Reading a helical minibinder against a cysteine-rich domain, one mutation at a time

The target is a cysteine-rich domain-containing protein, and the binder is a 78-residue helical minibinder.

Target sequence: MAEQTAKRPVSVPLMADLAARGESPEILFWVGCAGAFDDRYKRVTRAFVRILEHVGVSYAVLGMEESCTGDPAKRAGNEFLFQMQAMTNIATLNGYGIKKVVTACPHCFNTIKNEYPALGGEFEVIHHSTFLQQLINEGKVTAKGGESFKGRRITFHDSCYLGRANNIYEAPREVLEVLDADLLEMKRCKTNGLCCGAGGAQMWKEPEPGKKDVNIERTEEALATLDGDADVLLNLQGVESTAPVLPAGSNRGGSVIAVACPFCMTMMADGVKNKEREQDVQVFDLAELIASAEGLNA
Starting binder sequence: GPDEEFAQELLAVKDQTLNLAQGLKLMIKVYLMFQNGEITPERVKFYLQFISDRVKNPADKRIFLGFKYEMKRREGIN

Structure prediction before any mutation:
Amino acid sequence: MAEQTAKRPVSVPLMADLAARGESPEILFWVGCAGAFDDRYKRVTRAFVRILEHVGVSYAVLGMEESCTGDPAKRAGNEFLFQMQAMTNIATLNGYGIKKVVTACPHCFNTIKNEYPALGGEFEVIHHSTFLQQLINEGKVTAKGGESFKGRRITFHDSCYLGRANNIYEAPREVLEVLDADLLEMKRCKTNGLCCGAGGAQMWKEPEPGKKDVNIERTEEALATLDGDADVLLNLQGVESTAPVLPAGSNRGGSVIAVACPFCMTMMADGVKNKEREQDVQVFDLAELIASAEGLNA
Amino acid sequence: GPDEEFAQELLAVKDQTLNLAQGLKLMIKVYLMFQNGEITPERVKFYLQFISDRVKNPADKRIFLGFKYEMKRREGIN
Repeated sequence: MAEQTAKRPVSVPLMADLAARGESPEILFWVGCAGAFDDRYKRVTRAFVRILEHVGVSYAVLGMEESCTGDPAKRAGNEFLFQMQAMTNIATLNGYGIKKVVTACPHCFNTIKNEYPALGGEFEVIHHSTFLQQLINEGKVTAKGGESFKGRRITFHDSCYLGRANNIYEAPREVLEVLDADLLEMKRCKTNGLCCGAGGAQMWKEPEPGKKDVNIERTEEALATLDGDADVLLNLQGVESTAPVLPAGSNRGGSVIAVACPFCMTMMADGVKNKEREQDVQVFDLAELIASAEGLNA
Repeated sequence: GPDEEFAQELLAVKDQTLNLAQGLKLMIKVYLMFQNGEITPERVKFYLQFISDRVKNPADKRIFLGFKYEMKRREGIN
């Protein structure tokens, strides 16, 4: 039994401290509840922070002043709770004069970008996949300073809050392309992508007896894509294959399911565990892959 | 329990002026305790008055009172 020795996060600049010195950051990094409190997604938070510091982006976080965006309350139909939570955050952000917000959570991204304007909260909101794409396009991230992904198979699971809700499909793929890995598209990808099953309150529901959960079905598709199993891909309901078929055994160093969402990470990791593939398939966020490729591993 | 812990939290800020975000964070805790059956309508009224007295900026207070009134209306609290 390995004792967990969680290192404290790198000391990050607090917005309150910057404001007390009369300073303003280029971006506010919105950590989100998963990024702050979920043990697994804290690694994504750390990875993204290390990328920001490596490239010299001026940033701050709210720390304890950050609170829930209200997305769960909104999805549950509790408009009153949502508005209290949203106005709390809008008041905090406006009080600091924050205009540009970057986050690694598509649910936080969608809520702040699309729901807060009705309450007077108008911010430029950027998901970290788009921000990483921008850094790559500017030459600030090259993926040449660390781990090589050459010869590894990577497939990407589209978050419905990025794709269907916000029409963001290409930024994650452009980020992954810098890794020089074998990027394999699932048959049901982009506009045809299958949900991870965590939407709304689904993550907390008991599995229904005799019924295959959506995250298991999506994981099976991802595994088949990574394994190059054309017969399984062709038997998936209602889709035409757009993924290339690769020979078995061409994958070196294990396969990756790439995600850009804390809930997708949890649901896909649970699916990999359910399929007993933890030994040779890993689920990583885009920020973790980029940080590793830049030599910024925790 | 939760009511006693919240009361201590309020006492810790009894001499402070609260901005809108601070006031709303406290109101959310009151709302959740009430929804969970942890406090009475009379405790809700007491807590909301305590908090509102400390939100002093006029623009902040106007927004805060709007939410306070709406909570009372939705929950049938006189």

The binder's second and fourth helices lie against a patch of the target made mostly of helix. The target contributes Phe80, Leu81, Met84, Met87 and Ala91, which are oily, along with the more polar Gln83, Gln85, Thr88 and Thr92, and Asn78 from a loop. In the starting design, binder helix 2 supplies Leu20, Leu24, Lys25, Met27, Ile28 and Tyr31, while helix 4 supplies Phe67, Glu70, Met71 and Arg74. Every structure and every binding effect described here was computed, not measured in a laboratory. Each variant below was built from the best design so far and compared with it.

The first variant carried three mutations: Leu26 to Lys and Val30 to Thr in helix 2, and Lys72 to Leu in helix 4. Together they were computed to be strongly unfavorable, so the starting design stood. None of these binder residues touched the target before or after, yet the whole binder shifted in its predicted pose. The direct contacts therefore don't explain the loss. One possibility is that putting a charged and a polar side chain where oily ones had been disturbed the binder itself.

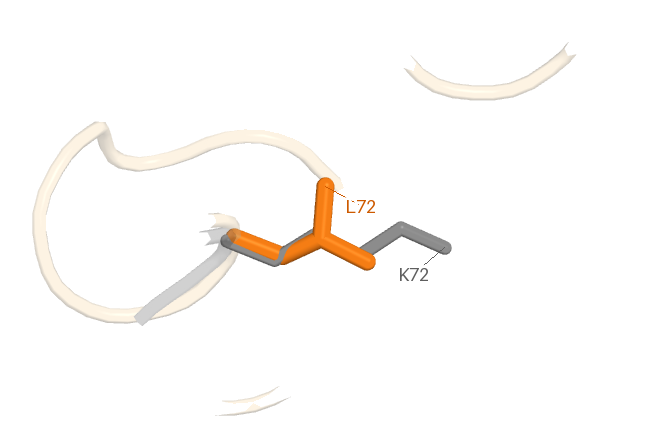
Close-up of the binder's Lys72 to Leu mutation, with the old side chain in gray and the new one in orange; no target residue is close enough to be drawn in blue. In every panel, a dashed line is a polar contact in that particular model; the text follows the consensus of the predictions, so the two can differ.

Next came a single mutation in helix 2, Tyr31 to Phe. It was predicted to weaken binding, and Tyr31 was kept. Tyrosine had touched the target's Phe80, Leu81 and Met84 and formed a hydrogen bond to Asn78. Phenylalanine kept all three oily contacts but, lacking the hydroxyl group, lost the hydrogen bond. That lost bond is the likeliest reason for the drop.

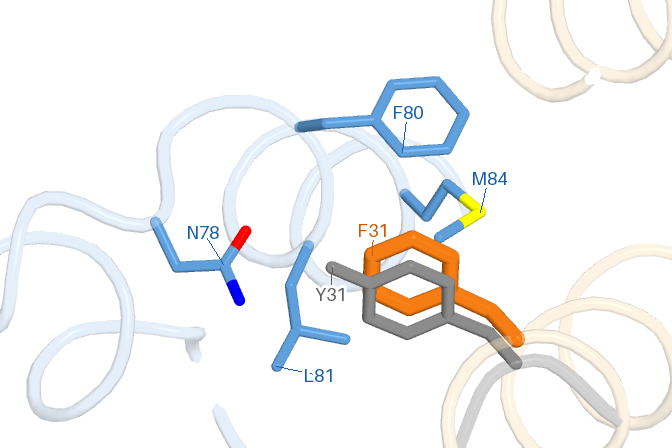
Close-up of Tyr31 to Phe on the binder, with target residues Asn78, Phe80, Leu81 and Met84.

The following variant changed Leu24 to Ala, also in helix 2. This one was expected to be a far weaker binder, and it was not carried forward. Leu24 had rested against the target's Met87 and Thr88. With alanine there, the model no longer placed the binder with confidence. Alanine is much smaller, so it probably left too little oily surface to cover Met87.

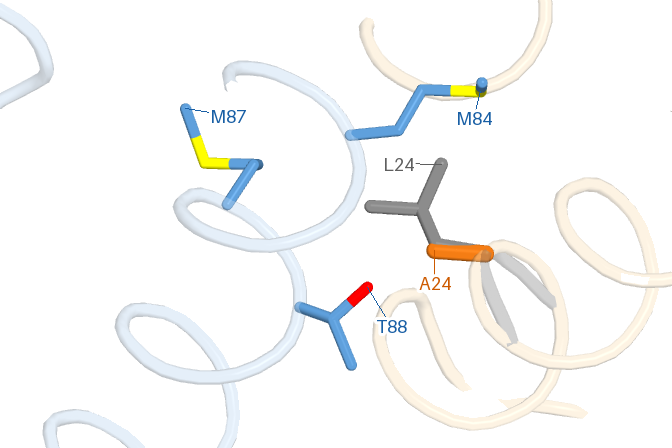
Close-up of Leu24 to Ala, laid onto the earlier design's pose, with target residues Met84, Met87 and Thr88.

Three mutations then arrived together: Lys25 to Ser in helix 2, and Phe67 to Arg and Met71 to Phe in helix 4. The combination was predicted to strengthen binding and became the best design so far. Lys25 had made a hydrogen bond to the backbone of the target's Glu65 and touched Thr88; Ser25 kept only a slight contact with Thr88. Phe67 had covered Phe80, Gln83, Met84 and Met87, whereas Arg67 touched Phe80 and Met87 and hydrogen-bonded to Gln83. Phe71 met Phe80, as Met71 had, and the binder's unchanged Ala21 now reached Ala91. This variant alone can't say which mutation helped.

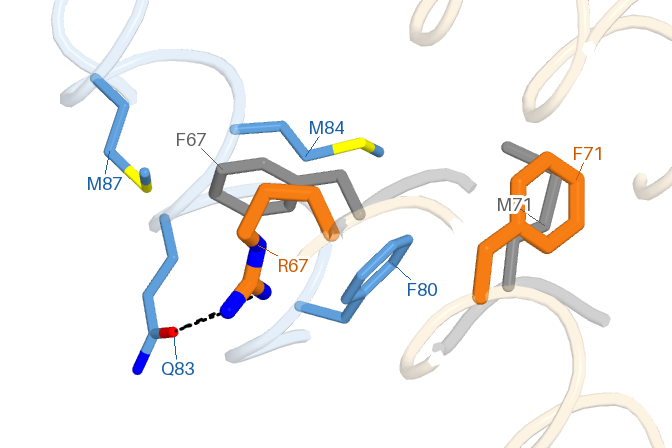
Close-up of Phe67 to Arg and Met71 to Phe on the binder, with target residues Phe80, Gln83, Met84 and Met87.

A single mutation, Phe71 to Met, put the original residue back at that position. It was computed to be unfavorable, so Phe71 stayed. Both side chains are oily and both touched the target's Phe80, so the list of contacts doesn't account for the difference. The result does suggest that Met71 to Phe contributed to the previous gain.

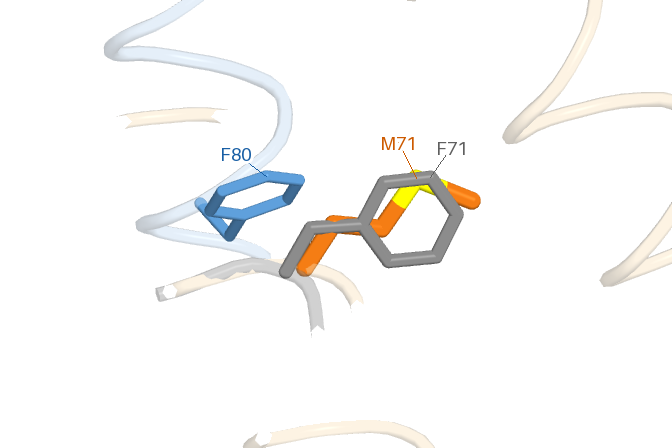
Close-up of Phe71 to Met on the binder, with target residue Phe80.

Another set of three followed: Ala21 to Trp and Leu32 to Val in helix 2, with Arg67 to Glu in helix 4. The variant was predicted to bind much more weakly, and the best design so far was unchanged. Before, Ala21 touched the target's Ala91, Leu32 touched Leu81, and Arg67 held its contacts with Phe80, Met87 and Gln83. Afterward there was no reliable placement from which to read contacts. Tryptophan may simply be too large for the space beside Ala91, but the three effects can't be separated.

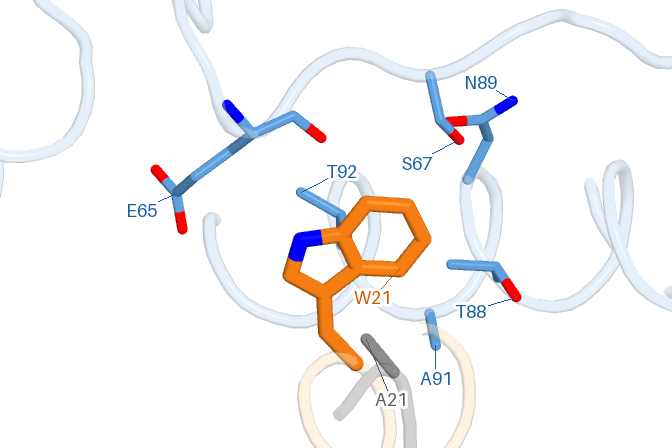
Close-up of Ala21 to Trp, laid onto the earlier design's pose, with target residues Glu65, Ser67, Thr88, Asn89, Ala91 and Thr92.

The next variant combined Ala21 to Leu, Ser25 to Tyr and Arg67 to Leu. Its effect was computed to be strongly unfavorable, and none of the three was kept. Ala21 had touched Ala91, Ser25 had only brushed Thr88, and Arg67 had bonded to Gln83 while touching Phe80 and Met87. The model again lost a dependable pose. Two larger side chains on helix 2 may have crowded the target, though the leucine at 67 can't be excluded as a cause.

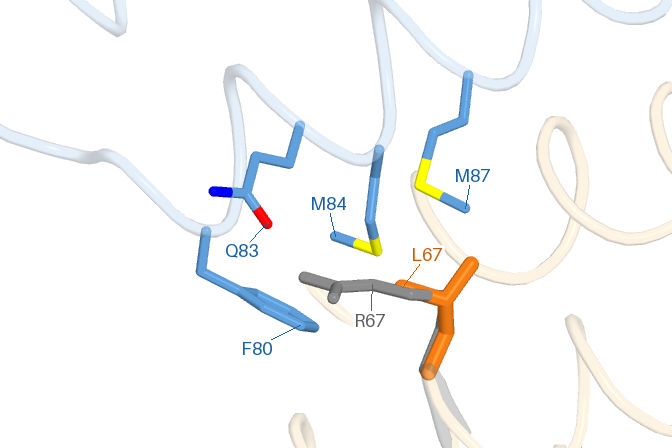
Close-up of Arg67 to Leu, laid onto the earlier design's pose, with target residues Phe80, Gln83, Met84 and Met87.

Helix 2 then took three mutations at once: Ala21 to Thr, Met27 to Tyr and Ile28 to Met. A much weaker binder was expected, and the design was left as it was. In the best design so far, Ala21 touched the target's Ala91, Met27 touched Met84, and Ile28 touched Met84 and Gln85. No trustworthy arrangement replaced those contacts. Tyrosine is bulkier and more polar than methionine, which may have suited Met84 poorly, but the blame can't be assigned.

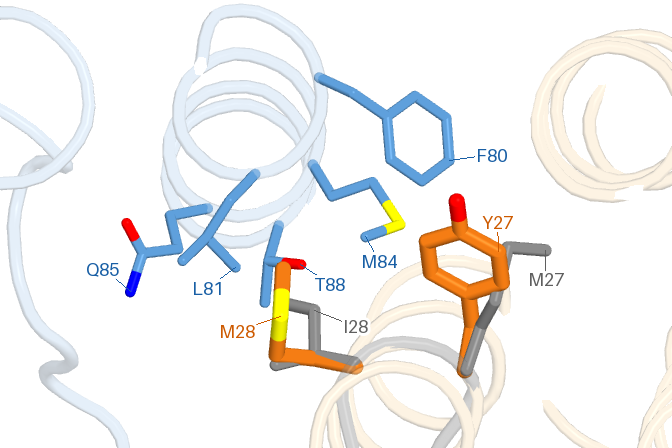
Close-up of Ile28 to Met and Met27 to Tyr, laid onto the earlier design's pose, with target residues Phe80, Leu81, Met84, Gln85 and Thr88.

Tyr31 to His, Arg67 to Lys and Glu70 to Gln were tried together. This variant, too, was predicted to weaken binding greatly, and it was set aside. Tyr31 had bonded to Asn78 and covered Phe80, Leu81 and Met84; Arg67 had bonded to Gln83; Glu70 had touched Phe80. The binder's placement became uncertain. Histidine is smaller and more polar than tyrosine, so it may have covered the oily residues less well, although the other two changes remain possible causes.

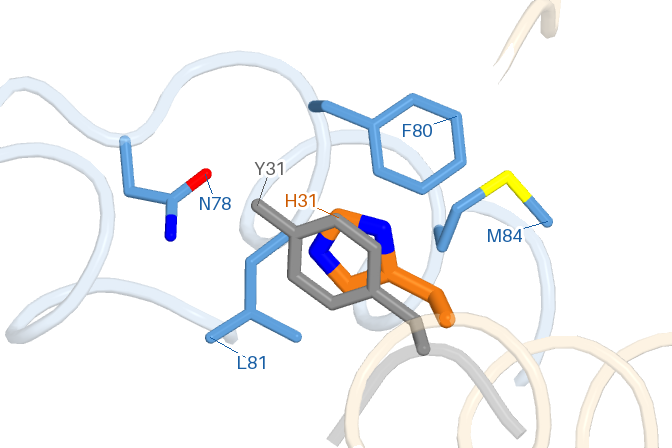
Close-up of Tyr31 to His on the binder, with target residues Asn78, Phe80, Leu81 and Met84.

Position 71 was varied again, this time Phe71 to Leu alone. The predicted effect on binding was close to nil, and Phe71 was retained. Leucine touched the target's Phe80 just as phenylalanine had. Nearby, Arg67 gained a contact with Met84 while Tyr31 lost one with the same residue, a trade that may have balanced out. An aromatic ring does not appear to be essential here.

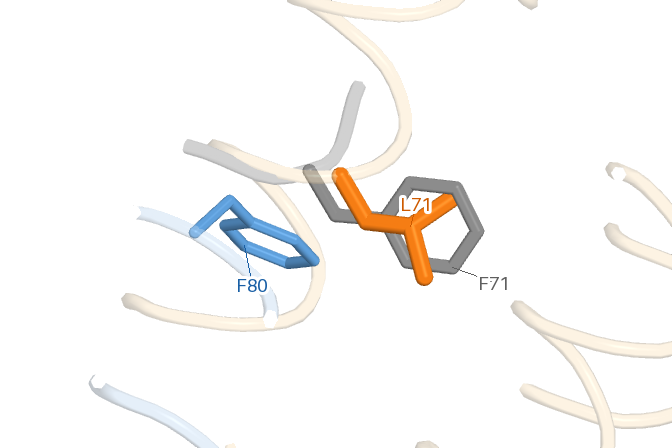
Close-up of Phe71 to Leu on the binder, with target residue Phe80.

Then Met33 to Leu in helix 2, Ser52 to Asn in helix 3 and Arg67 to Phe in helix 4 were combined. The set was computed to be unfavorable and was not adopted. Residues 33 and 52 touched no part of the target in either version. Phe67 gave up the arginine's hydrogen bond to Gln83 but touched Phe80, Gln83, Met84 and Met87. That is broader contact, so the contacts don't explain the decline.

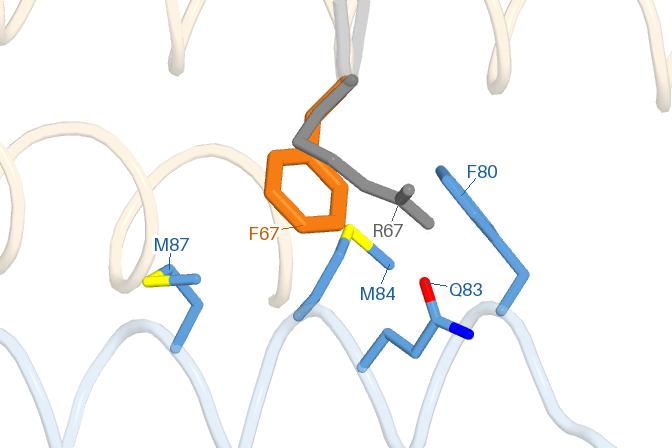
Close-up of Arg67 to Phe, from the variant that also changed Met33 and Ser52, with target residues Phe80, Gln83, Met84 and Met87.

Ser25 to Lys, made alone, restored the starting residue in helix 2. It was predicted to leave binding about where it was, so Ser25 remained. Lysine recovered its hydrogen bond to the backbone of the target's Glu65 and its contact with Thr88, while Ala21 lost its contact with Ala91. Those changes may offset each other.

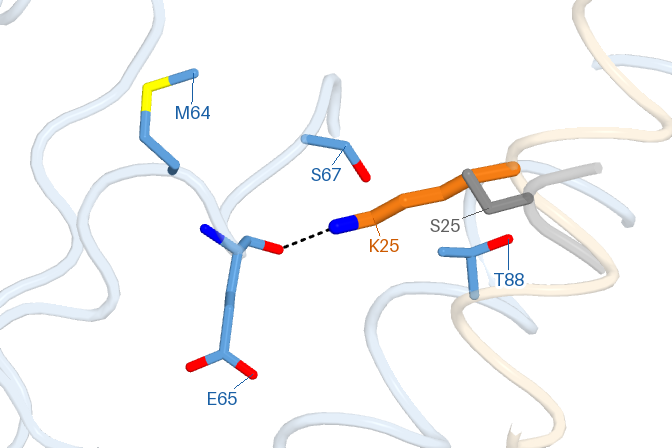
Close-up of Ser25 to Lys on the binder, with target residues Met64, Glu65, Ser67 and Thr88.

Ile28 to Gln, Tyr31 to Met and Arg74 to Val came next as a group. They were expected to make a far weaker binder, and all three were dropped. Ile28 had touched Met84 and Gln85, Tyr31 had reached Asn78, Phe80, Leu81 and Met84, and Arg74 had touched Phe80. The model gave no dependable pose. Methionine can't replace tyrosine's hydroxyl, and glutamine is more polar than isoleucine; either could have contributed.

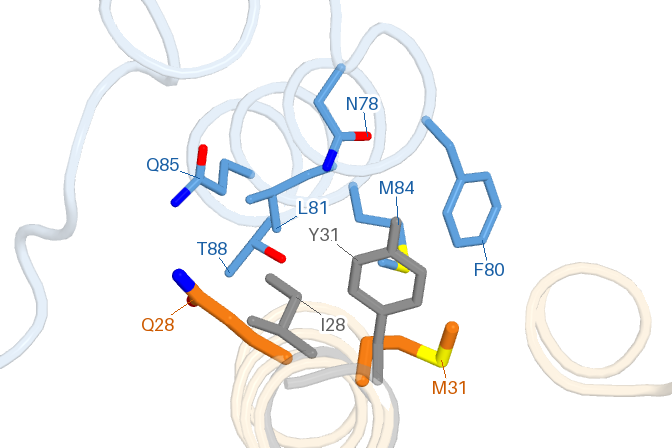
Close-up of Ile28 to Gln and Tyr31 to Met, laid onto the earlier design's pose, with target residues Asn78, Phe80, Leu81, Met84, Gln85 and Thr88.

A single mutation, Met27 to Ser, was computed to be strongly unfavorable, and Met27 stayed. Its side chain had rested against the target's Met84, and with serine the binder could no longer be placed confidently. Serine is small and polar, a poor substitute for an oily side chain against methionine.

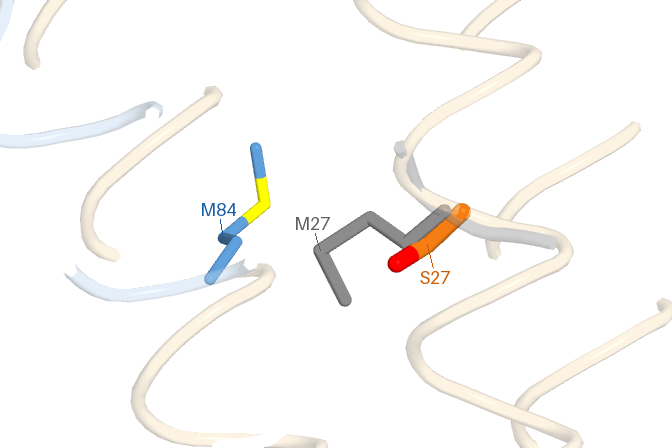
Close-up of Met27 to Ser, laid onto the earlier design's pose, with target residue Met84.

Arg67 to Phe was then made by itself. It was predicted to strengthen binding and was carried forward, giving a new best design so far. Phe67 lost the hydrogen bond to Gln83 but touched Phe80, Gln83, Met84 and Met87, while Ala21 exchanged Ala91 for Thr88. An oily ring probably suits this largely oily patch better than a charged side chain. Since the same mutation had fared worse alongside Met33 to Leu and Ser52 to Asn, that pair appears to carry a cost, even without touching the target.

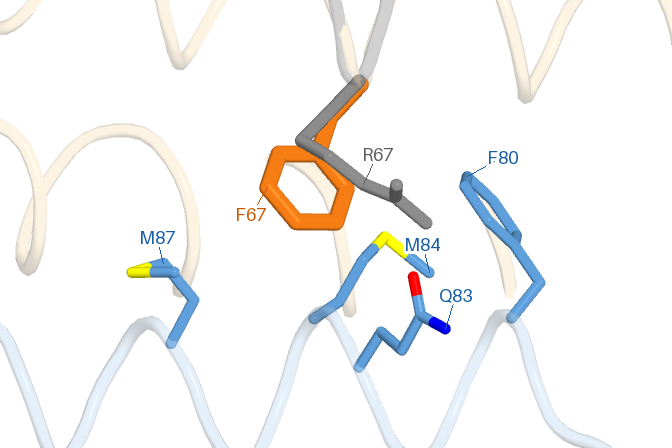
Close-up of Arg67 to Phe as a single mutation, with target residues Phe80, Gln83, Met84 and Met87.

With Phe67 in place, Leu20 to Gln, Tyr31 to Phe and Phe71 to Leu were combined. The result was expected to bind much more weakly, and nothing was carried forward. Leu20 had touched Met87 and Ala91, Tyr31 had bonded to Asn78, and Phe71 had touched Phe80; a confident pose was lost. Tyr31 to Phe had been unfavorable alone and Phe71 to Leu nearly neutral, so polar glutamine facing Met87 may have added to the loss, though this wasn't isolated.

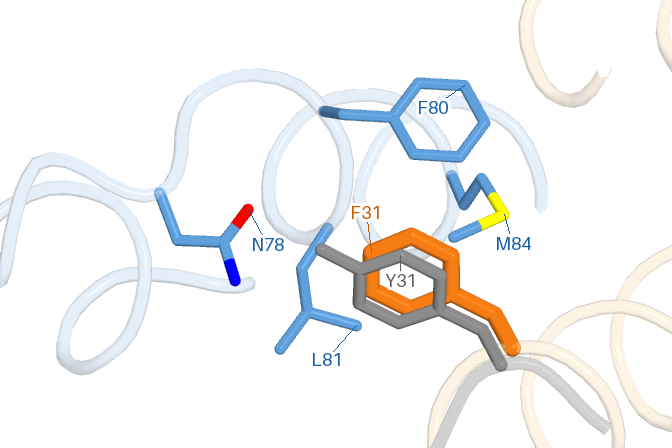
Close-up of Tyr31 to Phe, laid onto the earlier design's pose, with target residues Asn78, Phe80, Leu81 and Met84.

Last, Gly1 to Asp changed the loop at the very start of the binder. It was computed to make almost no difference, and Gly1 was kept. Neither residue touched the target, which fits the result. Ala21 picked up a contact with Thr92, with no clear benefit.

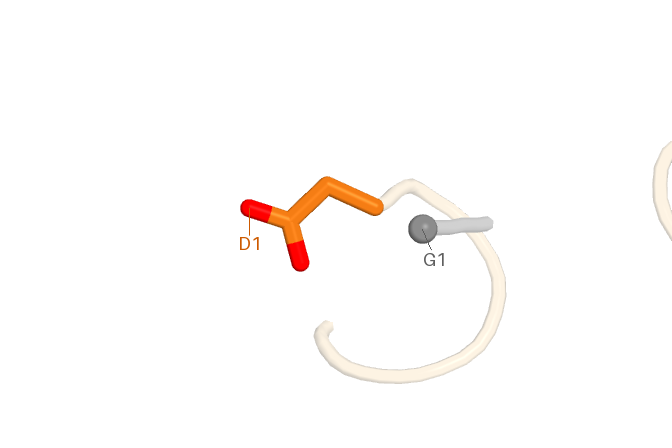
Close-up of Gly1 to Asp on the binder; no target residue is close enough to be drawn.

The best design overall is therefore the one reached with Arg67 to Phe. It differs from the start only by Lys25 to Ser and Met71 to Phe, since position 67 returned to its original phenylalanine. It is predicted to be a far stronger binder than the starting design, with a confidently modelled interface.

Final binder sequence: GPDEEFAQELLAVKDQTLNLAQGLSLMIKVYLMFQNGEITPERVKFYLQFISDRVKNPADKRIFLGFKYEFKRREGIN

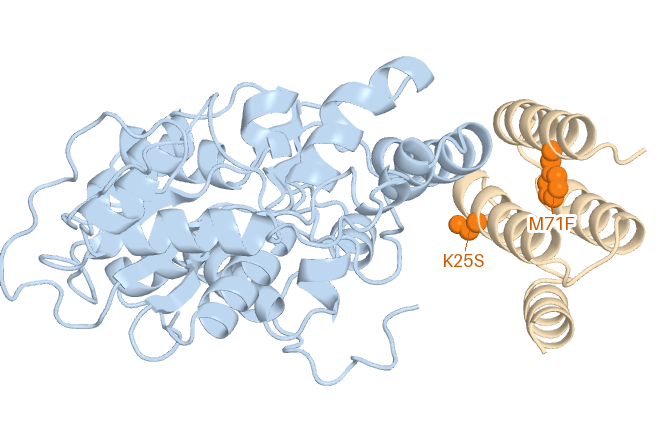
The whole final complex, with the target in pale blue, the binder in pale orange, and the side chains that differ from the start shown as orange spheres.

What does this target want from a binder? The predictions favor an oily face on helix 2. Leu24 against Met87 and Thr88, and Met27 against Met84, each proved sensitive to a smaller replacement on its own. Leu20 and Ile28 seem to play similar parts, but they were changed only in company. Position 31 favors tyrosine, which covers Phe80, Leu81 and Met84 and also bonds to Asn78.

On helix 4, position 67 favors phenylalanine over arginine, and position 71 favors phenylalanine over methionine, with leucine about equal when tested beside Arg67. Glu70 and Arg74 also touch Phe80, but their own importance is unsettled. Position 25 tolerates serine or lysine.

The predictions advise against trimming Leu24 or Met27, or removing the hydroxyl of Tyr31. Caution is also sensible at position 21, where every replacement for alanine came in a combination that fared badly, and at positions that never touch the target, since changes there were not always harmless.